Mutating a nanobody against ribosomal protein uL23

The target was the archaeal large ribosomal subunit protein uL23.

Target sequence: MEPYEVLLYSLMTEKAVGMASSENKLTFAVSKIANKEEIATAVEKAYKVKVKGVVTQRTFKGLKKAIVKLDPQFSAEEIASRIGAF

Starting nanobody, numbered sequentially along the chain: QVQLVESGGGLVQAGGSLRLSCAASGRTEFLQSMGWFRQAQGKEREFVATISFIGGGTYYTNSVKGRFTISRDDATNTVYLQMNSLKPEDTAIYYCAASHNFGSRRIQSAEGMNYWGQGTQVTVSS

Here is the predicted structure of the unmutated complex.
């Protein structure tokens, strides 16, 4: 799958923002056909981080959601703040 | 903060060419796309072209395909729009835009953009 088609957008719900602070996780809407390895690679390239794990799930609207845990040396909260700070 | 500065607009005869530039400065490290929108007098701002920074995918509105080329200089965070075979219908204010978003739909819509330049006028005379 082409790398620029894997990630669609960051989710900035209160829950997603909270997980960035409390669990070092970023949350994305992703392509329906993207696998966990493709998601991890895309996040690592997009933010120059190391990914520790990926969990995917479908939402009620049919959207595929990925919750991406970063290696402790990287701060998901700092990244979320910069991409969500308007 | 991200600041976007456009240059290269002006007056050109139909059939001519212009190259627009947009330099991004500030906290640019998490930008994921940049592109161009335009607004003709009395019309809504419309998508022209965008480039995804991850993988380099490019997108164009149908009326400019084959005439306009978007490109990026990764080293300087500068995006260019080469506009060839210009038509009077291309007359508009051209805005540079940048986004933290991915995905082709979001980076082709004004609502998916996080930062905007001040715009540069392009006028194509017949």
């Amino acid at each position: 799958m082409e790398p620029y088609e894997v990630l669609l957008y960051s989710l900035m719900t209160e829950k997603a923002v909270g997980m960035a602070s409390s669990e070092n996780k970023l949350t994305f809407a992703v392509s329906k056909i993207a696998n966990k390895e493709e998601i991890a690679t895309a996040v690592e390239k997009a933010y120059k981080v190391k990914v520790k794990g990926v969990v995917t799930q479908r939402t009620f609207k049919g959207l595929k959601k990925a919750i991406v845990k970063l290696d402790p040396q990287f701060s998901a909260e700092e990244i979320a703040s910069r991409i969500g700070a308007f | 903060q991200v600041q976007l500065v456009e240059s290269g607009g002006g007056l050109v005869q139909a059939g001519g060419s212009l190259r627009l530039s947009c330099a991004a400065s500030g906290r640019t490290e998490f930008l994921q796309s940049m592109g161009w929108f335009r607004q003709a007098q009395g019309k809504e701002r419309e998508f022209v072209a965008t480039i995804s920074f991850i993988g380099g995918g490019t997108y164009y509105t149908n009326s400019v395909k084959g005439r306009f080329t978007i490109s990026r200089d990764d080293a300087t965070n500068t995006v260019y729009l080469q506009m060839n075979s210009l038509k009077p219908e291309d007359t508009a204010i051209y805005y540079c835009a940048a986004s933290h978003n991915f995905g082709s739909r979001r980076i082709q819509s004004a609502e998916g953009m996080n930062y905007w330049g001040q715009g540069t006028q392009v006028t194509v005379s017949s």

All structures and binding outcomes here were computer predictions, and none was measured.

Candidate 1. Taken alone, R to I at position 27, in the binder's CDR1, was predicted to bind about as tightly as the baseline, which at this point was the starting design. The arginine had placed its positive charge near the target's R82, also positive. Isoleucine removed that pairing and rested against R82 instead. The chemistry looked more comfortable but brought no clear gain, and the mutation was not kept.

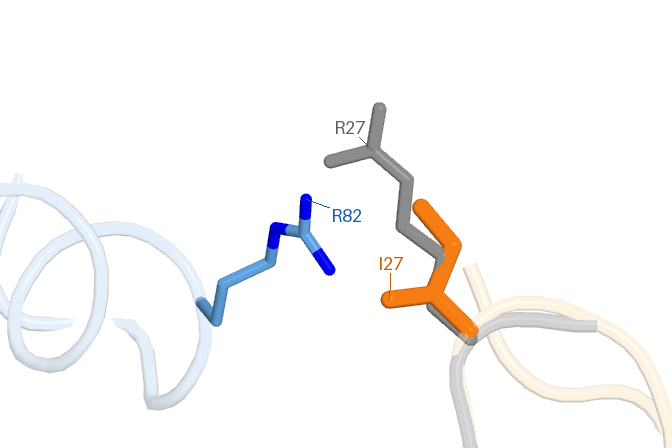
R to I at position 27 beside the target's R82, with the old side chain gray, the new one orange and target residues blue. Throughout, dashed lines are the polar contacts of just the one model drawn; the discussion ignores those that don't recur across predictions.

Candidate 2. With I changed to G at position 107, in CDR3, the binder was expected to bind worse. The isoleucine had no consistent contact with the target, so the interface did not explain the loss, and the variant could not be placed reliably. Glycine may have loosened the loop or removed support within the nanobody. The baseline stayed.

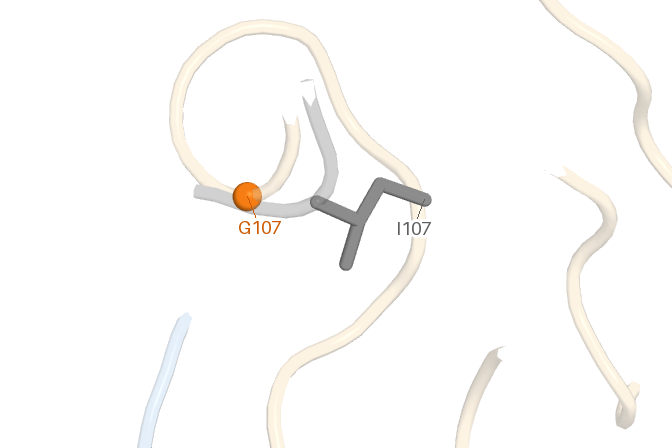
I to G at position 107, overlaid on the baseline's pose, with no target residue near enough to draw.

Candidate 3. In the variant with R to P at position 106, in CDR3, predicted recognition of the target was much poorer. The arginine had lain against Y9, on a target strand, and with proline no dependable binding geometry emerged. Proline is short, restricts the backbone and has no amide hydrogen, so it may have both lost the tyrosine contact and distorted the loop. It was discarded.

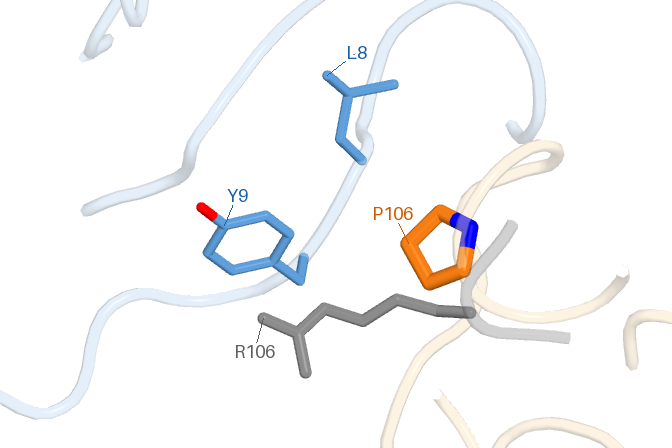
R to P at position 106, with the target's L8 and Y9.

Candidate 4. For this binder, N to K at position 114, in CDR3, was computed to be roughly neutral. Asparagine had only grazed the target's F86, and the longer lysine brushed I83, G84 and F86. Elsewhere, the binder's I54 gained contact with the target's K45, while the binder's G103 lost its backbone hydrogen bond to the target's L7. Such glancing contacts probably offered little to gain or lose. The baseline was unchanged.

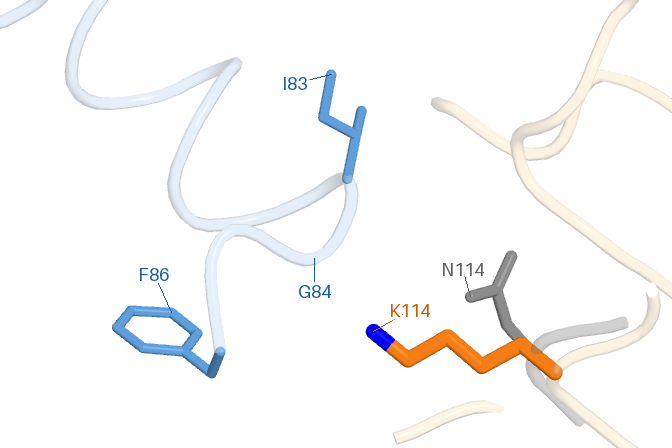
N to K at position 114, with the target's I83, G84 and F86.

Candidate 5. On its own, F to S at position 102, in CDR3, was predicted to bind far less tightly than the baseline. The phenylalanine had nestled among the target's L7, L8, F28, A46 and Y47, while its backbone formed a hydrogen bond with that of L8. The serine variant had no trustworthy placement. Serine could in principle make the same backbone bond, so the likelier cause was the loss of a large nonpolar ring from a hydrophobic patch. F102 was retained.

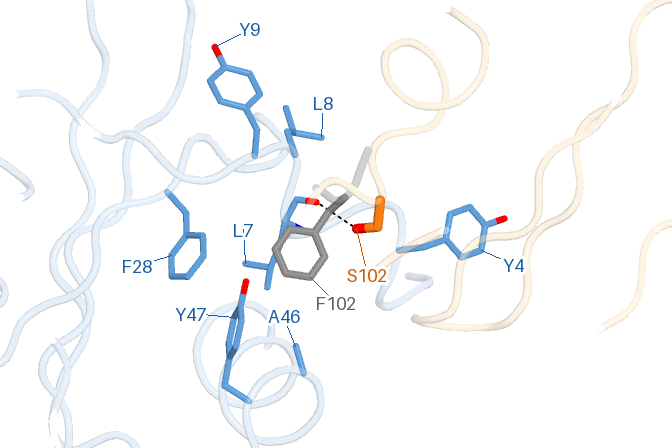
F to S at position 102, with the target's Y4, L7, L8, Y9, F28, A46 and Y47.

Candidate 6. When H was changed to I at position 100, in CDR3, modelled binding became worse. Histidine had sat against I83, on a target helix, whereas the isoleucine variant's position on the target was uncertain. A greasier side chain might seem a natural partner for I83, but the flat ring may have fitted where a branched chain could not. The histidine stayed.

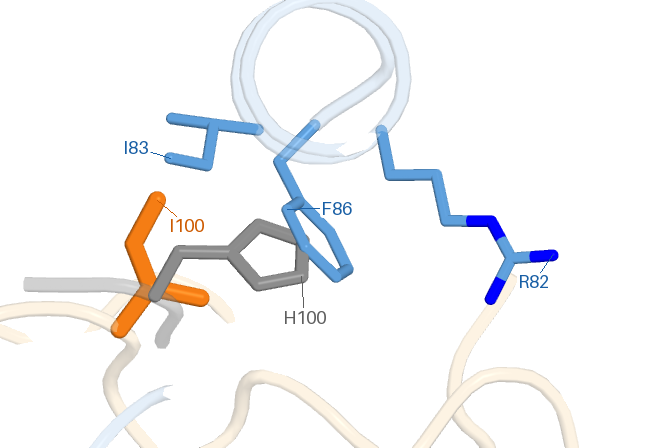
H to I at position 100, with the target's R82, I83 and F86.

Candidate 7. With Y to N at position 59, in CDR2, predicted recognition was poorer. Tyrosine had made only a glancing contact with the target's Y4, and the asparagine variant did not settle into a credible complex. So light a contact hardly accounted for the decline, and the ring may have had a supporting role within the binder. The mutation was dropped.

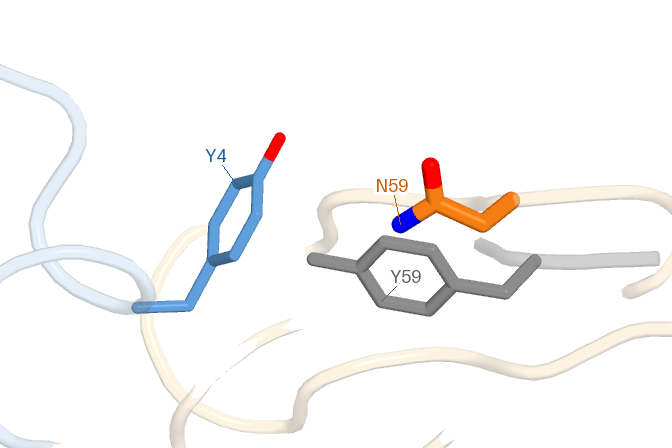
Y to N at position 59, with the target's Y4.

Candidate 8. Together, R to I at position 27 in CDR1, S to R at position 52 in CDR2 and Y to A at position 115 in CDR3 were predicted to leave binding about the same. The binder shifted on the target. I27 skimmed the target's A85 and F86, away from the arginine's old place near R82. R52 met the target's Y4, as serine had, and A115 grazed F86, where tyrosine had lacked a steady partner. The binder's V2 and L31 gained contact with F86, and its N101 with Y9. However, its Q32 lost both packing and a hydrogen bond with the target's A46, and its F102 left the target's F28. Gains and losses seemed to cancel, and the baseline stood.

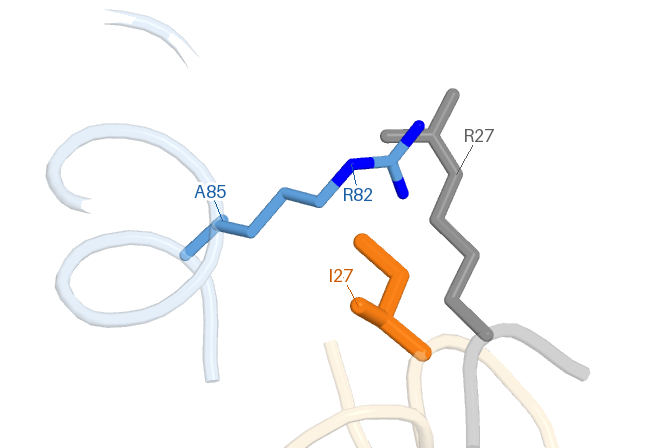
R to I at position 27 in the triple variant, with the target's R82 and A85.

Candidate 9. By itself, F to D at position 30, in CDR1, was expected to bind far less tightly than the baseline. The phenylalanine had lain against the target's helical residues Y47, I79, R82 and I83, and the aspartate variant yielded no reliable arrangement. Although R82 offered an opposite charge, the patch was mostly hydrophobic, and a short carboxylate was probably costly to bury there. It was not adopted.

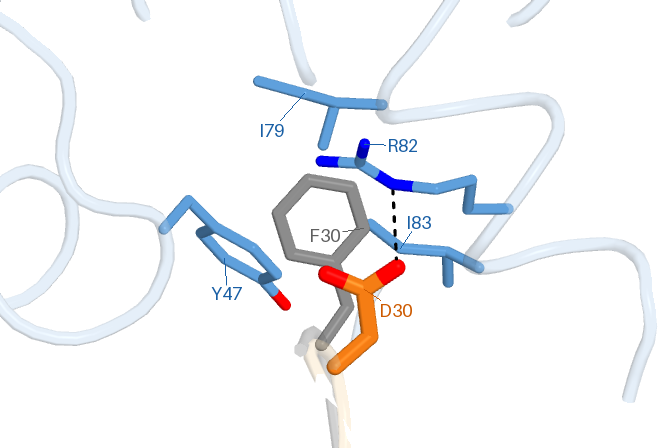
F to D at position 30, with the target's Y47, I79, R82 and I83.

Candidate 10. If F was changed to P at position 30, the binder was predicted to bind much worse. The ring's contacts with the target's Y47, I79, R82 and I83 gave way to an uncertain pose. Proline carries no charge, but it probably reached too little of the patch and may also have bent CDR1 out of shape. The baseline kept its phenylalanine.

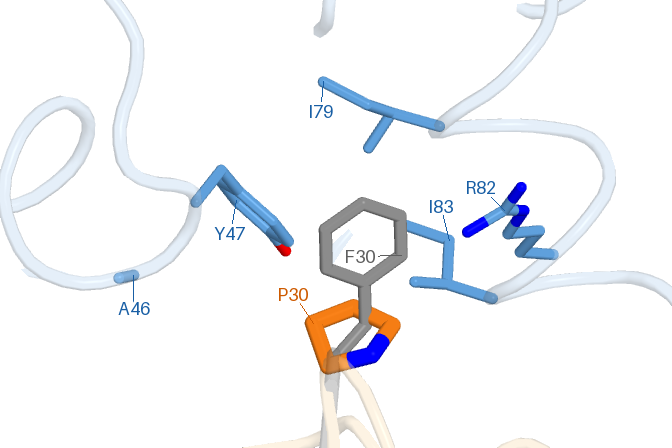
F to P at position 30, overlaid on the baseline's pose, with the target's A46, Y47, I79, R82 and I83.

Candidate 11. In the variant with F to L at position 30, computed recognition was poorer, though the decline was smaller than with aspartate or proline. Again the binder could not be positioned with confidence. Leucine preserved the nonpolar character, so its shorter, forked shape may have been what limited its fit against the target's Y47, I79, R82 and I83. It was set aside.

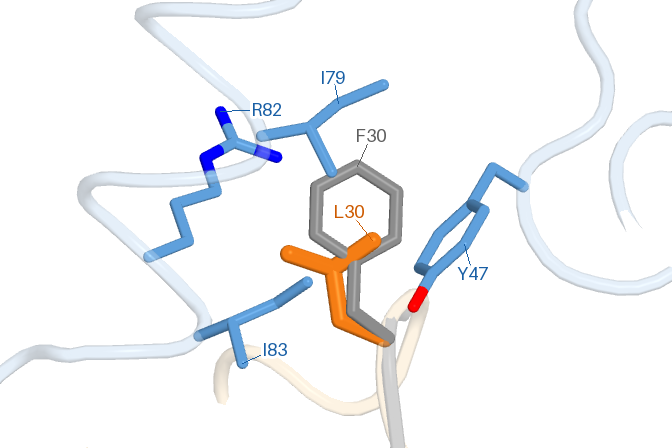
F to L at position 30, with the target's Y47, I79, R82 and I83.

Candidate 12. For this binder, Y to V at position 59 hindered predicted binding. The tyrosine's light touch on the target's Y4 was replaced by no dependable placement at all. Polar asparagine and nonpolar valine had now both fared worse, which suggested that the size or shape of the ring mattered, although the contacts did not show why. Y59 remained.

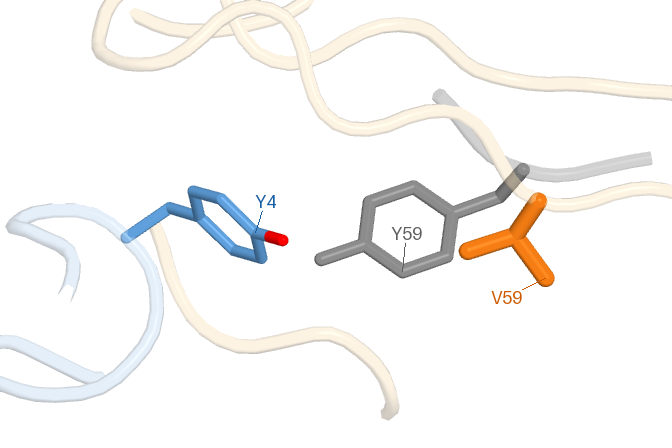
Y to V at position 59, with the target's Y4.

Candidate 13. Taken together, S to R at position 52, R to L at position 106 and Y to A at position 115 were predicted to bind more tightly than the baseline. R52 kept the contact with the target's Y4, L106 kept that with Y9, and position 115 had no steady partner before or after. The binder's F102 gained the target's P3 and Y4 and left F28, while the binder's Q32 lost its packing and hydrogen bond with A46. Leucine plausibly suited the face of a tyrosine ring, as might arginine's long chain. Candidate 8 had shared the mutations at 52 and 115 without a gain, which hinted at L106, but no variant isolated it. All three entered the new baseline.

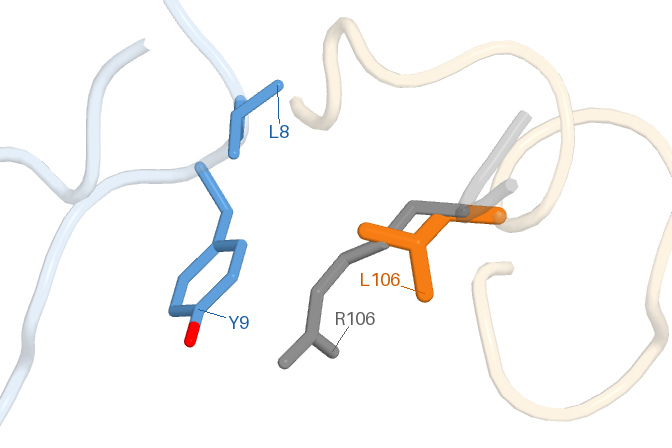
R to L at position 106 in the triple variant, with the target's L8 and Y9.

Candidate 14. When F was changed to S at position 102 in this new baseline, the binder was expected to bind far worse. The phenylalanine had been touching the target's P3, Y4, L7, L8, A46 and Y47, with its backbone still bonded to L8. As in candidate 5, serine left the complex poorly defined. The repeat in a different background strengthened the inference that this ring anchored the binder, and F102 stayed.

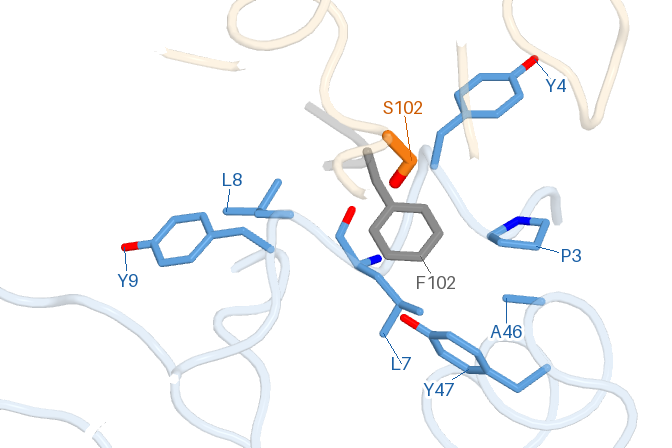
F to S at position 102, overlaid on the baseline's pose, with the target's P3, Y4, L7, L8, Y9, A46 and Y47.

Candidate 15. In the variant combining E to D at position 29 in CDR1 with F to L at position 102 and L to I at position 106 in CDR3, predicted recognition was much poorer. Beforehand, E29 had formed a salt bridge with the target's R82, F102 had occupied its hydrophobic patch and L106 had covered the target's Y9. Afterward, no convincing pose was found. Each mutation preserved chemical class but altered reach or shape. Losing the ring was a reasonable suspect, though the effects could not be separated, and none was carried forward.

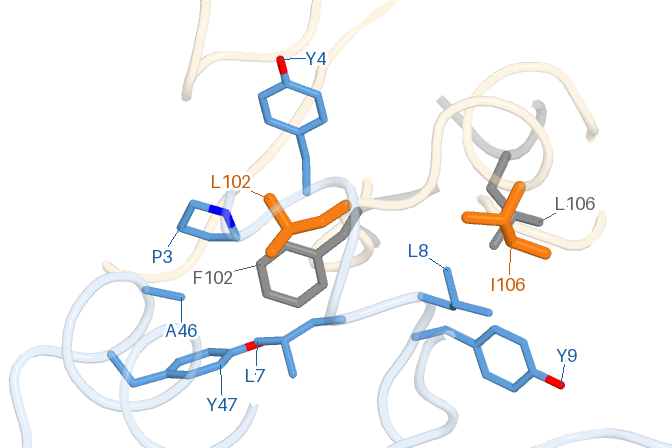
F to L at position 102 and L to I at position 106, with the target's P3, Y4, L7, L8, Y9, A46 and Y47.

Candidate 16. For this binder, F to M at position 30 helped predicted binding. Methionine met the same target residues as phenylalanine: Y47, I79, R82 and I83. The binder's Q1 gained a backbone hydrogen bond with the target's A85, while the binder's R27 and E29 lost their packing and salt bridge, respectively, with R82. A long, flexible, unbranched side chain may have followed this surface in a way that leucine could not, and the salt bridge appeared dispensable. M30 joined the baseline.

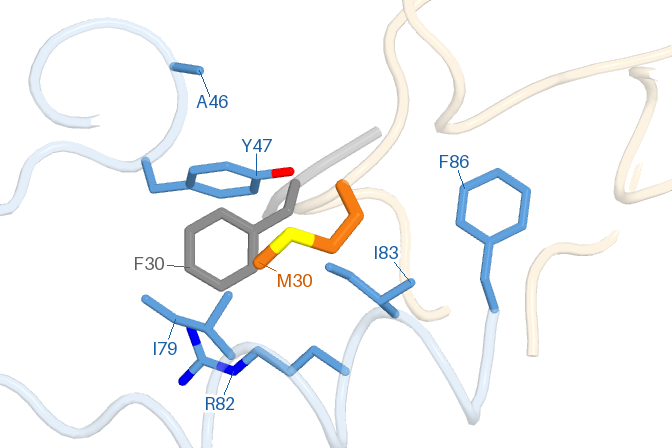
F to M at position 30, with the target's A46, Y47, I79, R82, I83 and F86.

Candidate 17. Added alone, R to I at position 27 was predicted to bind more tightly than the current baseline. Here the arginine had merely skimmed the target's A85 and F86. Isoleucine settled against R82, probably along the nonpolar part of its side chain, and the binder's A98 gained contact with the target's F86. The same mutation had also reached R82 in candidate 1 without benefit, so its value seemed to depend on the intervening mutations. It was carried into the baseline.

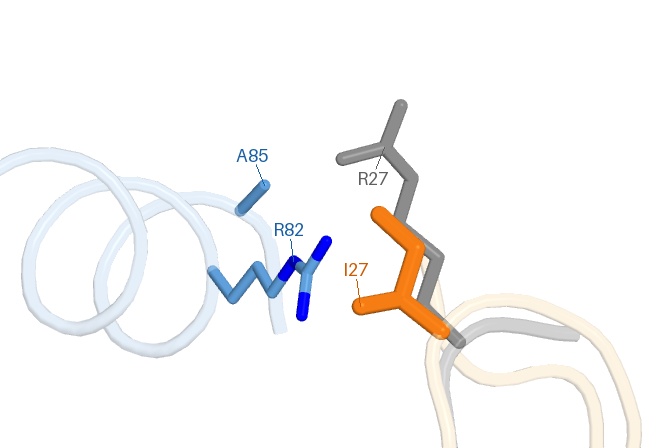
R to I at position 27, with the target's R82 and A85.

Candidate 18. If L was changed to K at position 31, in CDR1, the binder was expected to bind about equally well. Both residues lay against the target's F86. Lysine's hydrocarbon stem may have stood in for leucine while its charge stayed in solvent. The baseline kept L31.

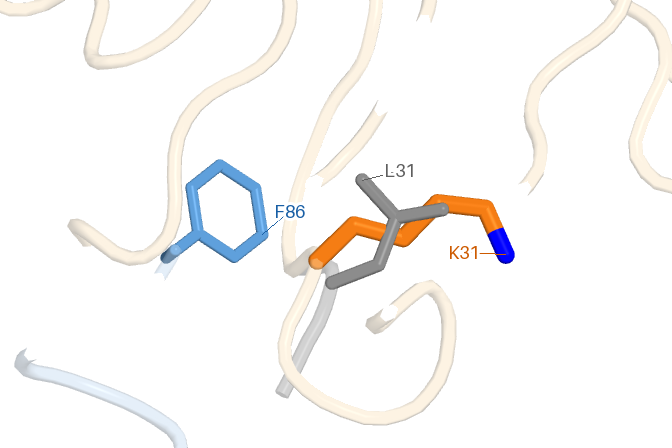
L to K at position 31, with the target's F86.

The best design overall was candidate 17, which was predicted to bind far better than the start, with a confidently modelled interface. It carried R to I at position 27, F to M at position 30, S to R at position 52, R to L at position 106 and Y to A at position 115.

Final sequence: QVQLVESGGGLVQAGGSLRLSCAASGITEMLQSMGWFRQAQGKEREFVATIRFIGGGTYYTNSVKGRFTISRDDATNTVYLQMNSLKPEDTAIYYCAASHNFGSRLIQSAEGMNAWGQGTQVTVSS

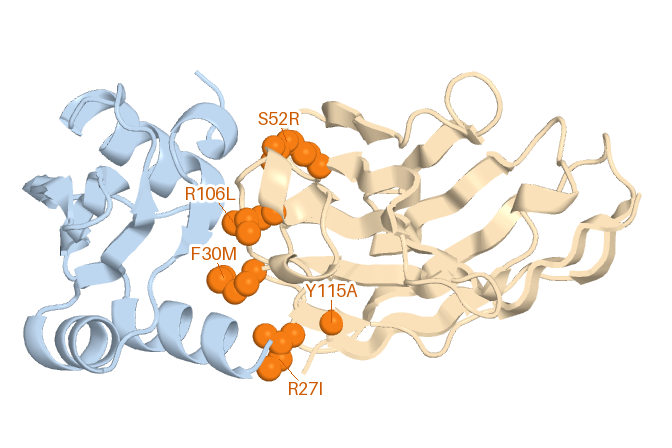
The whole final complex, with the target pale blue, the binder pale orange and side chains that differ from the start as orange spheres.

The predictions favored a binder that covered this target's nonpolar surfaces with well-fitted side chains. In CDR3, they favored a large hydrophobic residue at position 102, where phenylalanine met the target's Y4, L7, L8, A46 and Y47, with backbone hydrogen bonds from positions 102 and 103 to L8. The target's Y9 accepted leucine or arginine at binder position 106, and its I83 was better served by histidine than isoleucine at position 100.

In CDR1, the predictions favored methionine at position 30, ahead of phenylalanine, against the target's Y47, R82 and I83. With that in place, isoleucine at position 27 was preferred beside R82. The target's terminal F86 ended up surrounded by the binder's V2, M30, L31, A98, H100, N114 and A115. Lysine was tolerated at positions 31 and 114, and the E29 salt bridge was not required. In CDR2, R52 and I54 covered the target's Y4, P3 and A46, though neither was tested alone.

The predictions argued against serine at binder position 102, against aspartate, proline or leucine at 30, and against proline at 106. They also favored keeping Y59 and I107, whose replacement lowered predicted binding even though they had little or no contact with the target.